Side-chain edits in a minibinder against a DUF305 domain-containing protein

The site on this DUF305 domain-containing protein is a long helical surface rich in methionine, with histidines among the nonpolar side chains and serines and charged residues toward its edges. Methionine is greasy and flexible, so the problem is to cover a pliable surface closely without burying polar groups that have no partner. All structures and binding effects described here are computed predictions, and none comes from an experiment.

Target sequence: MKITNSLFVILMLSLPAISAEHSEMKMSDISSSASSSSSSSSQEYMSGMKGMHDKMMAAVKESDPDKAFAKGMVAHHEGAIAMAETELKYGKDPEMRKLAQDIIKAQKGEIEQMNTWLGNQK

The starting binder has 68 residues in two helices: MKKLTDKEKLLMELNELRFMTTAFAEEFEELYTRKTGDAKKGKKLAKKMLKFFDRFFKFFLKIIEKMN

The two are predicted to dock like this:
């Protein structure tokens, strides 16, 4: 059995179900945040997103689909955890902070599983 | 050229990340189909990955939209 079936079960557990909801940013809202240079929270979020982007793009170069999946999902989860930790460090909204805690808890276990699998591959 | 606010920069980066995670799922589907011959399973797995990435995008979009 290919690992992608097992990792798919793990992936289904990694994020809590979030109610369908859409948010749109109005163009008029963009100007309201022009007053400060890059804040520490903004810099940390940007760094986490850039790190995730770079690592996931590297993962698609794997020729084995099971390795590509595992490396890509580890990269995604590490970036998601970094961004959730940034929310816990700077964020004030209790609902978003709770979701961030849930993300960190669930995805650390999945990273361990995928890294263990990767370490056993040749 | 207009300089972007922090919030605008974060939204642009999140959108780039959304495009990249979509591309990852599509590249995975192609790779899976090529290596296994099972296009139906490749499509099913890629669809599940896209749903997972969409939940992640919506979560962080809400975080960025709540930033003051």
């Amino acid at each position: 059995m290919k690992i992608t079936n097992s990792l798919f079960v793990i992936l289904m557990l990694s994020l809590p179900a979030i109610s369908a909801e859409h948010s749109e940013m109005k163009m008029s809202d963009i100007s309201s945040s022009a007053s400060s240079s890059s804040s520490s929270s903004s810099q940390e979020y940007m760094s986490g997103m850039k790190g995730m982007h770079d690592k996931m793009m590297a993962a698609v170069k794997e020729s084995d689909p099971d390795k590509a999946f595992a490396k890509g999902m580890v990269a995604h989860h590490e970036g998601a955890i970094a961004m959730a930790e940034t929310e816990l460090k700077y964020g004030k909204d209790p609902e978003m902070r709770k979701l961030a805690q849930d993300i960190i808890k669930a995805q650390k276990g999945e990273i361990e599983q995928m890294n263990t699998w990767l370490g056993n591959q040749k | 050229m207009k300089k972007l606010t922090d919030k605008e920069k974060l939204l642009m980066e999140l959108n780039e990340l959304r495009f990249m995670t979509t591309a990852f799922a599509e590249e995975f589907e192609e790779l899976y189909t090529r290596k296994t011959g099972d296009a139906k399973k490749g499509k099913k797995l890629a669809k599940k990955m896209l749903k997972f990435f969409d939940r992640f995008f919506k979560f962080f979009l809400k975080i960025i939209e709540k930033m003051n």

The first design combines Phe24Ser and Phe53Ile. Binder Phe24, on the first helix, rests on target Met56, Val60 and Gly72, while Phe53, on the second, meets target Met56, Met73 and His76. The pair is predicted to impair binding severely, and no reliable arrangement of the complex emerges. Removing both rings around target Met56 probably hollows out the interface, though the loss cannot be divided between them.

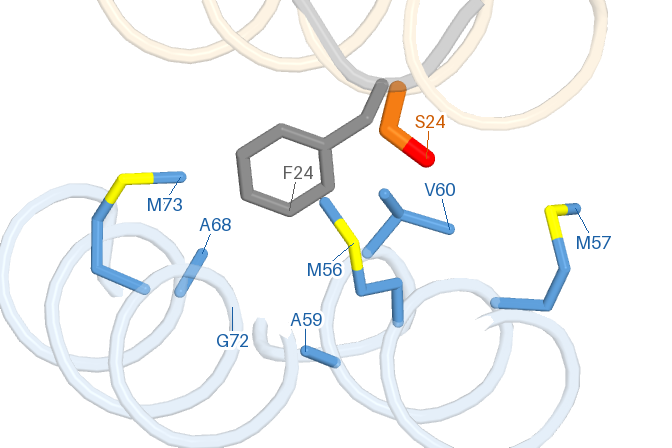
Phe24Ser laid onto the earlier pose near target Met56, Val60 and Gly72, with the old side chain gray, the new one orange and target residues blue. Only one of the repeated predictions is pictured each time, with dashes for its possible hydrogen bonds; the discussion ignores those that don't recur across predictions.

Leu14Pro and Tyr32Phe, also made on the starting design, replace a leucine that touches target Met49 and a tyrosine that grazes target Pro65. Predicted binding is impaired, and the binder cannot be placed with confidence. Proline, which interrupts helical hydrogen bonding, is the likelier cause, but it is not tested alone.

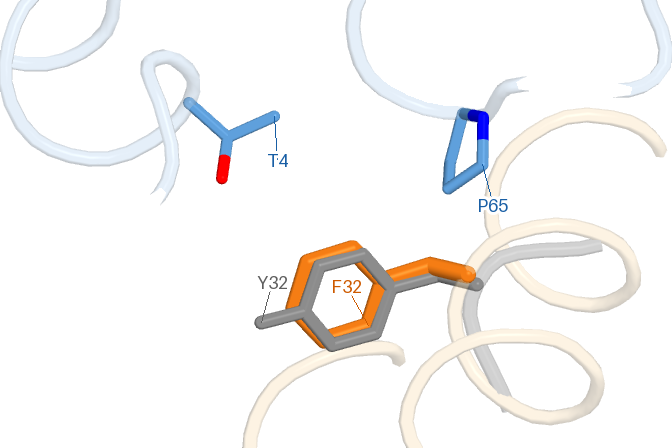
Tyr32Phe laid onto the earlier pose, beside target Thr4 and Pro65.

The next design pairs Leu10Tyr with Lys48Val. Binder Leu10 sits among target Ser42, Tyr45, Met46 and Met49, and Lys48 lies against target Phe8. Together the edits are predicted to impair binding. Val48 adds target Leu11 and Met12, but Tyr10 keeps only Tyr45 and Met49, and binder Phe56 trades target Met52 and Met83 for Ile103 and Gln107. The tyrosine may fit poorly in the leucine's space.

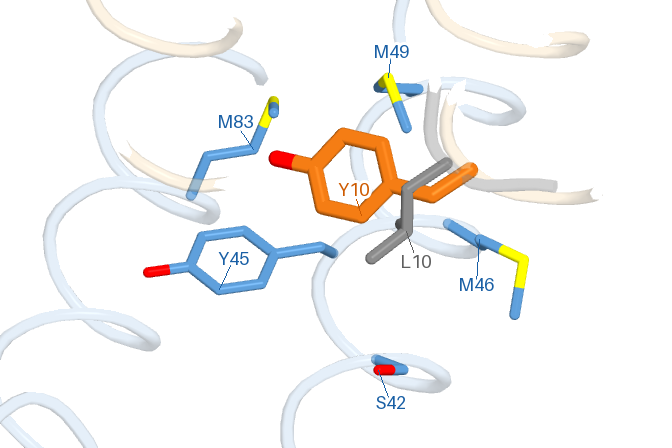
Leu10Tyr among target Ser42, Tyr45, Met46 and Met49.

Lys35Tyr and Lys48Trp put rings in place of lysines, the former touching target Ser63 and Pro65 and the latter target Phe8. Modelled binding stays about the same, so neither is kept. The binder shifts, Tyr35 adds target Met1 and Asp64, and Trp48 remains on Phe8. Extra aromatic surface at this edge appears to be worth little.

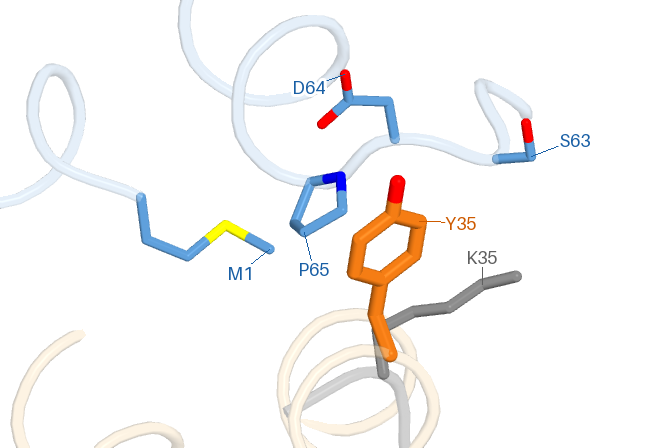
Lys35Tyr with target Met1, Ser63, Asp64 and Pro65.

Phe53Leu changes only the ring that meets target Met56, Met73 and His76. This edit is predicted to impair binding. The binder moves, the leucine retains just His76, and binder Asp6 stops packing against target Ser38. Being nonpolar seems insufficient here, presumably because it takes the ring's reach to engage both methionines.

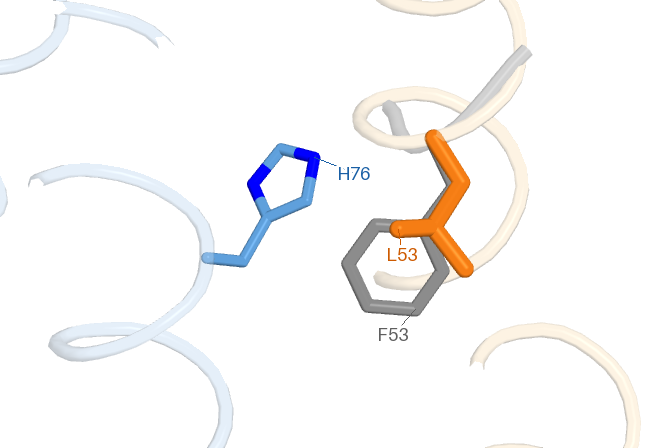
Phe53Leu beside target His76, with the old binder laid onto the new pose.

Thr21Gln and Ala23Gly both fall in the first helix, where Thr21 touches target Met56 and Ala23 has no consistent partner. The combination is predicted to improve binding and becomes the best design so far. Gln21 still touches Met56, and Gly23 gains nothing, but the binder settles differently: its Asp6 hydrogen-bonds to target Ser42, its Glu13 meets target Met46, and its Phe24 reaches target Ala59. That reseating may explain the gain, which cannot be assigned to either edit.

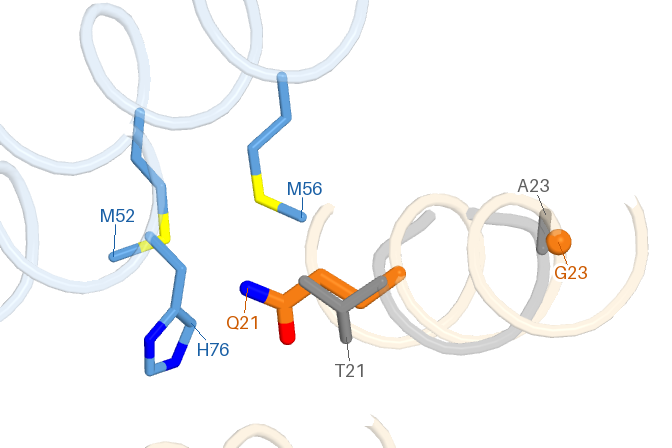
Thr21Gln and Ala23Gly with target Met52, Met56 and His76, the old binder laid onto the new pose.

With those two edits carried forward, Lys62Arg alters a side chain lying against target Met96. There is no appreciable change in predicted binding, and lysine stays. In a shifted pose, arginine keeps Met96 and forms a salt bridge with target Glu95. Competition from water may leave that charge pair with little net value.

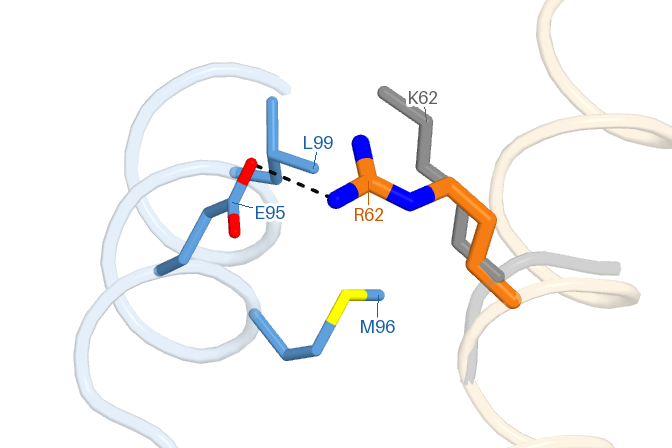
Lys62Arg near target Glu95, Met96 and Leu99.

Lys9Glu reverses the charge of a residue that only brushes target Ser38 and Met46. Binding is predicted to be essentially unaffected, and the edit is set aside. Although the binder moves, glutamate makes similarly faint contact with target Ile30 and Met46, suggesting that charge matters little here.

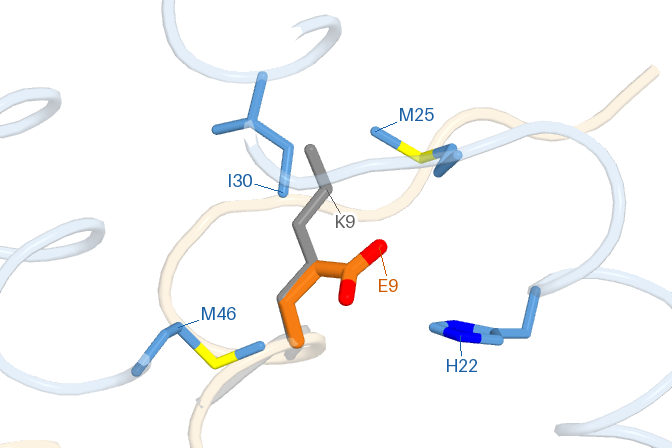
Lys9Glu near target Ile30 and Met46, with the old binder laid onto the new pose.

Met12Leu comes together with Leu14Phe. Binder Met12 has no lasting contact with the target, whereas Leu14 rests on target Met49. The prediction is impaired binding. Leu12 picks up target His22, but Phe14 hardly reaches Met49 despite its size. A rigid ring may be unable to sit as leucine does, though the other edit could also contribute.

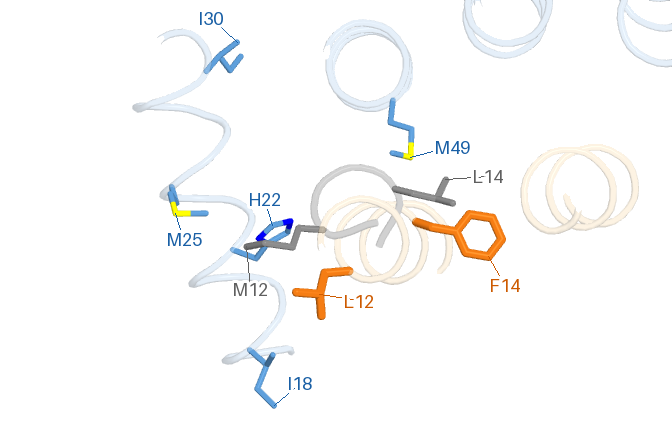
Met12Leu and Leu14Phe with target His22, Met25, Ile30 and Met49.

Another design carries Asp6Leu and Leu17Met. Binder Asp6 hydrogen-bonds to target Ser38, Ser42 and the backbone of Ser39, while Leu17 lies against target Met49, Met52 and His53. These edits are predicted to impair binding. Met17 keeps the same partners, Leu6 touches Ser39 and Ser42 without hydrogen bonds, and binder Glu13 loses target Met46. Losing the polar anchor is the most plausible explanation.

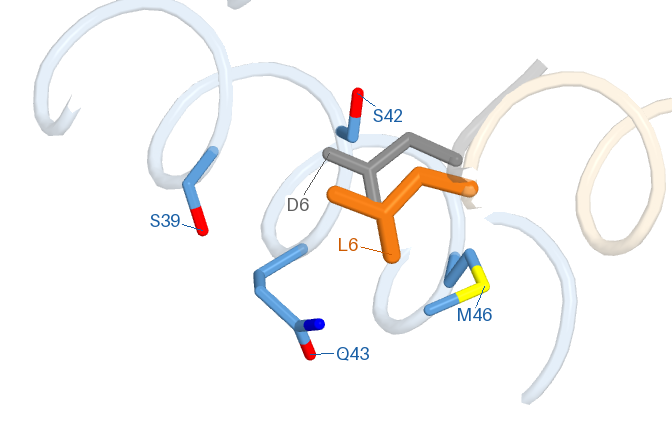
Asp6Leu near target Ser39 and Ser42, with the old binder laid onto the new pose.

Leu10Trp and Met20Trp enlarge two residues of the first helix. Leu10 contacts target Ser42, Tyr45 and Met46, and Met20 contacts target His53, Met56 and Met57. Computed binding is greatly impaired, with no dependable pose from which to read contacts. One or both tryptophans may be too bulky to let the helix lie against the target.

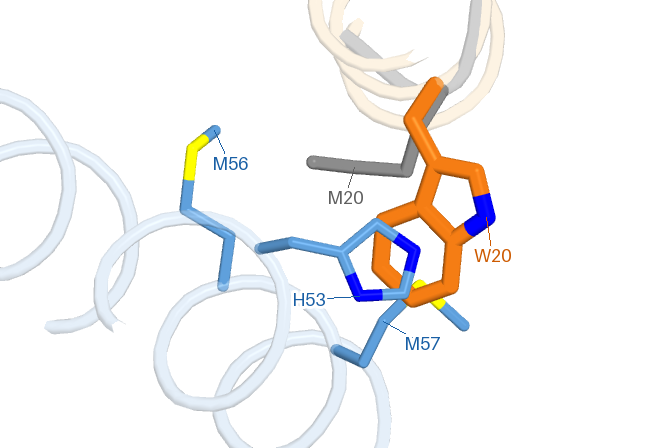
Met20Trp laid onto the earlier pose, against target His53, Met56 and Met57.

In the design with Phe24Trp and Met49Lys, the old ring covers target Met56, Ala59, Val60 and Gly72, and the binder's own Met49 touches target Phe69 and Met73. The pair is predicted to impair binding sharply. As the binder shifts, Trp24 hydrogen-bonds to the backbone of target Met56 and exchanges Ala59 for Phe69, while Lys49 loses target Met73. A charge on a nonpolar patch, crowding by the larger ring, or both could outweigh the new bond.

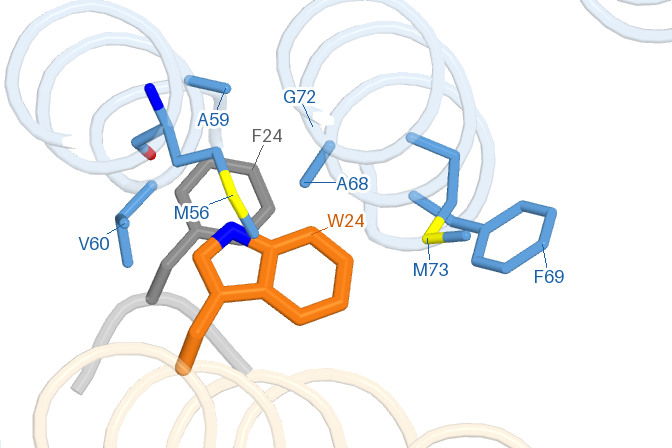
Phe24Trp among target Met56, Val60, Phe69 and Gly72.

Phe53Glu substitutes an acid for the ring between target Met56, Met73 and His76. It is expected to impair binding. Glutamate merely skims His76, and in the altered pose binder Met20 loses target Met56 and Met57. A new salt bridge from binder Arg55 to target Glu110 does not compensate. As with leucine, the likely cost is lost packing against the methionines.

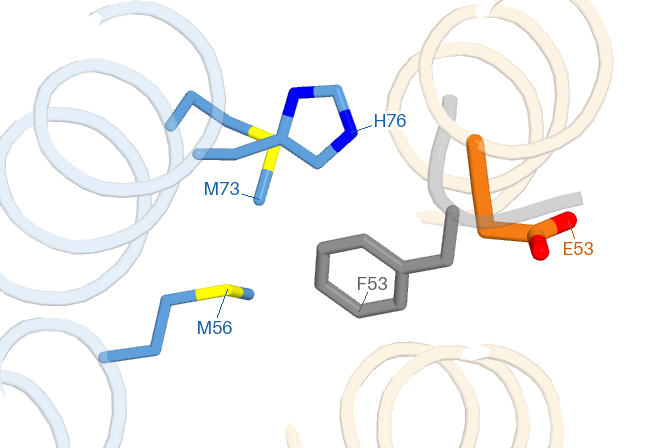
Phe53Glu with target Met56, Met73 and His76.

Glu27Trp replaces an acid that lies against target Val60. This edit is predicted to improve binding greatly, and it joins Gln21 and Gly23 in the best design so far. Tryptophan keeps Val60 and extends to target Ala68, although binder Asp6 gives up its hydrogen bond to target Ser38. A broad ring probably covers these small nonpolar side chains much better than a carboxylate that prefers water.

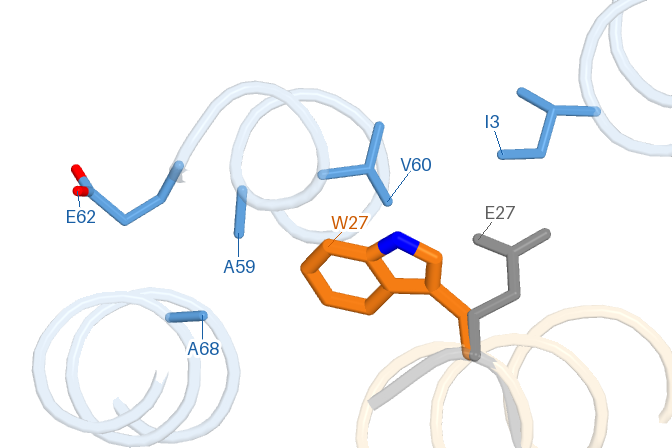
Glu27Trp near target Val60 and Ala68, with the old binder laid onto the new pose.

On that background, Met20Phe and Phe60Met exchange side-chain types between the helices. Met20 touches target His53, Met56 and Met57, and Phe60 touches target Met83. Predicted binding improves, and both edits are carried forward. Phe20 keeps the same partners, while Met60 adds target Tyr45. Binder Glu13 also gains a salt bridge to target Lys50, and binder Phe59 reaches target Met83. The flexible methionine may let its neighbors fit more closely, but neither edit is made alone.

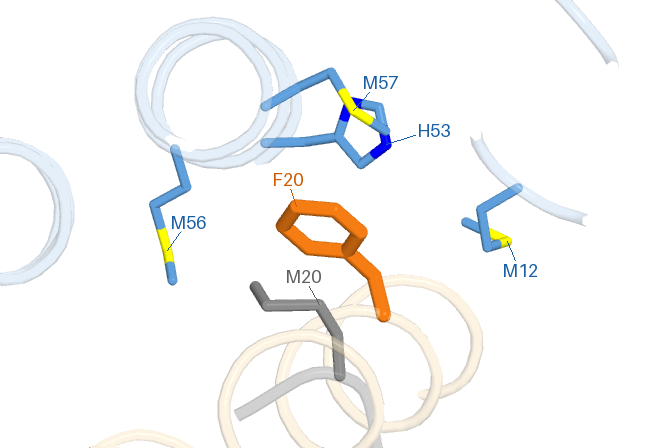
Met20Phe with target Met12, His53, Met56 and Met57.

Leu45Phe enlarges a second-helix residue in contact with target Phe69. Binding is predicted to hold steady, so leucine remains. The new ring finds only the same partner, which may be why its size brings no benefit.

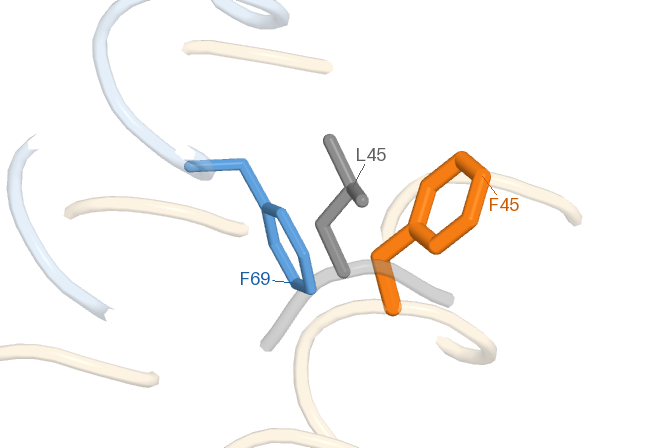
Leu45Phe beside target Phe69.

Phe20Asn puts a small polar side chain where the ring covers target His53, Met56 and Met57. Modelled binding is about the same, and Phe20 is retained. Asparagine touches target Met12 and His53 but leaves Met56 and Met57. The contacts do not explain this tolerance, though it hints that the earlier paired gain does not depend on a ring here.

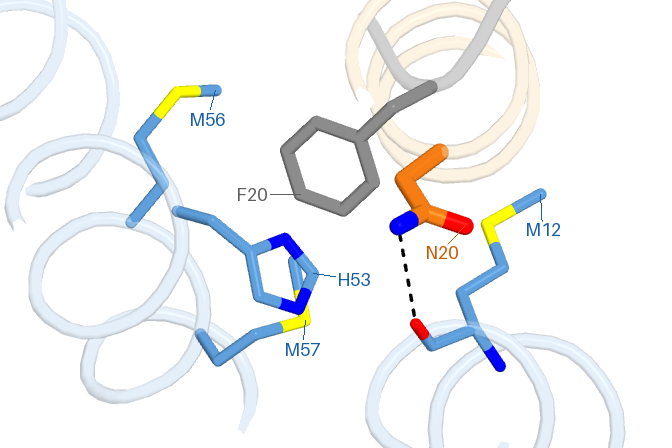
Phe20Asn with target Met12, His53, Met56 and Met57.

Leu17Val shortens the side chain that meets target Met49, Met52 and His53. The edit leaves predicted binding roughly level and is not adopted. Valine keeps only Met49, but binder Gln21 now hydrogen-bonds to target His76, which binder Phe56 also touches. These gains may offset the lost packing.

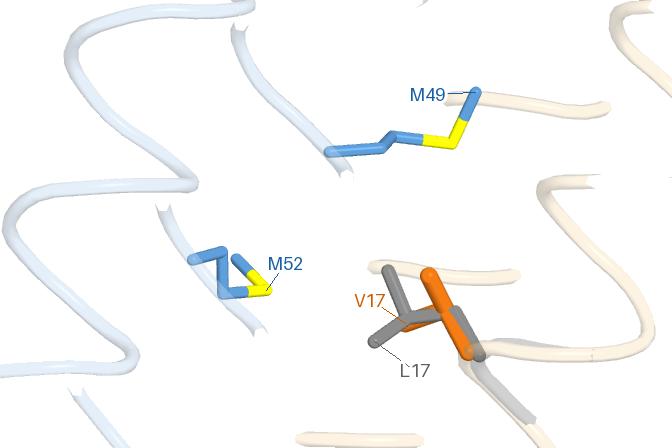
Leu17Val near target Met49 and Met52, with the old binder laid onto the new pose.

Lys9Gln and Glu13Met remove two charges. Lys9 grazes target Met46, while Glu13 lies along target Met46 and Met49 and forms the salt bridge with Lys50. The pair is predicted to make little difference to binding and is not kept. Gln9 contacts target Ala34 and Met46, and Met13 contacts target Met27, Ile30, Met46 and Met49. New packing may roughly replace the lost salt bridge.

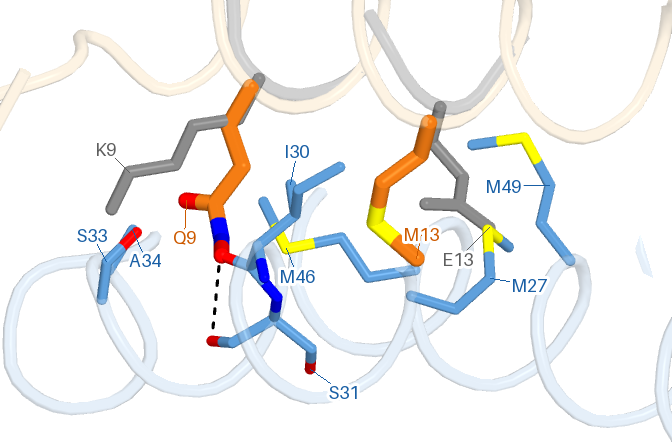
Glu13Met and Lys9Gln with target Met27, Ile30, Ala34, Met46 and Met49.

The best design overall carries Met20Phe, Thr21Gln, Ala23Gly, Glu27Trp and Phe60Met. It is predicted to bind far better than the start, and its interface is modelled with confidence.

Its sequence: MKKLTDKEKLLMELNELRFFQTGFAEWFEELYTRKTGDAKKGKKLAKKMLKFFDRFFKFMLKIIEKMN

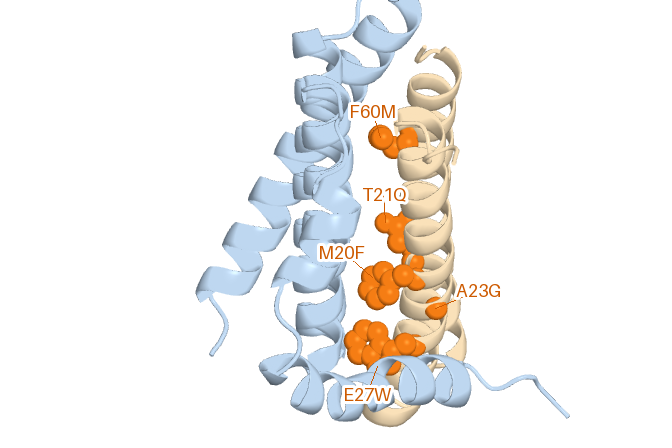
The whole final complex, with the target pale blue, the binder pale orange and side chains that differ from the start as orange spheres.

The predictions favor an aromatic core over the target surface around Met56, Val60 and Met73. The clearest evidence is for binder Trp27, which covers target Val9, Val60 and Ala68 in the final complex, and for Phe53, where both leucine and glutamate fall short. Binder Phe24 also looks worth preserving, although it is changed only alongside other edits. The Gln21 and Gly23 pair is favored, as is Met60 together with Phe20, and position 20 also accepts asparagine.

Around that core, the favored binder keeps a hydrogen-bonding Asp6 by the target's serines, medium-sized nonpolar residues at positions 10 and 14, and Met49 against target Phe69 and Met73. Binder Phe28, Phe52, Phe56 and Phe59 extend the nonpolar face, but no edit tests them. Positions 9, 13, 17, 35, 45 and 62 accept the substitutions tried with no predicted gain, even when these add a ring or a salt bridge. On the less certain evidence of paired edits, the predictions argue against proline within the first helix, large rings at positions 10 and 14, tryptophan at 20 or 24, and a charge at binder position 49.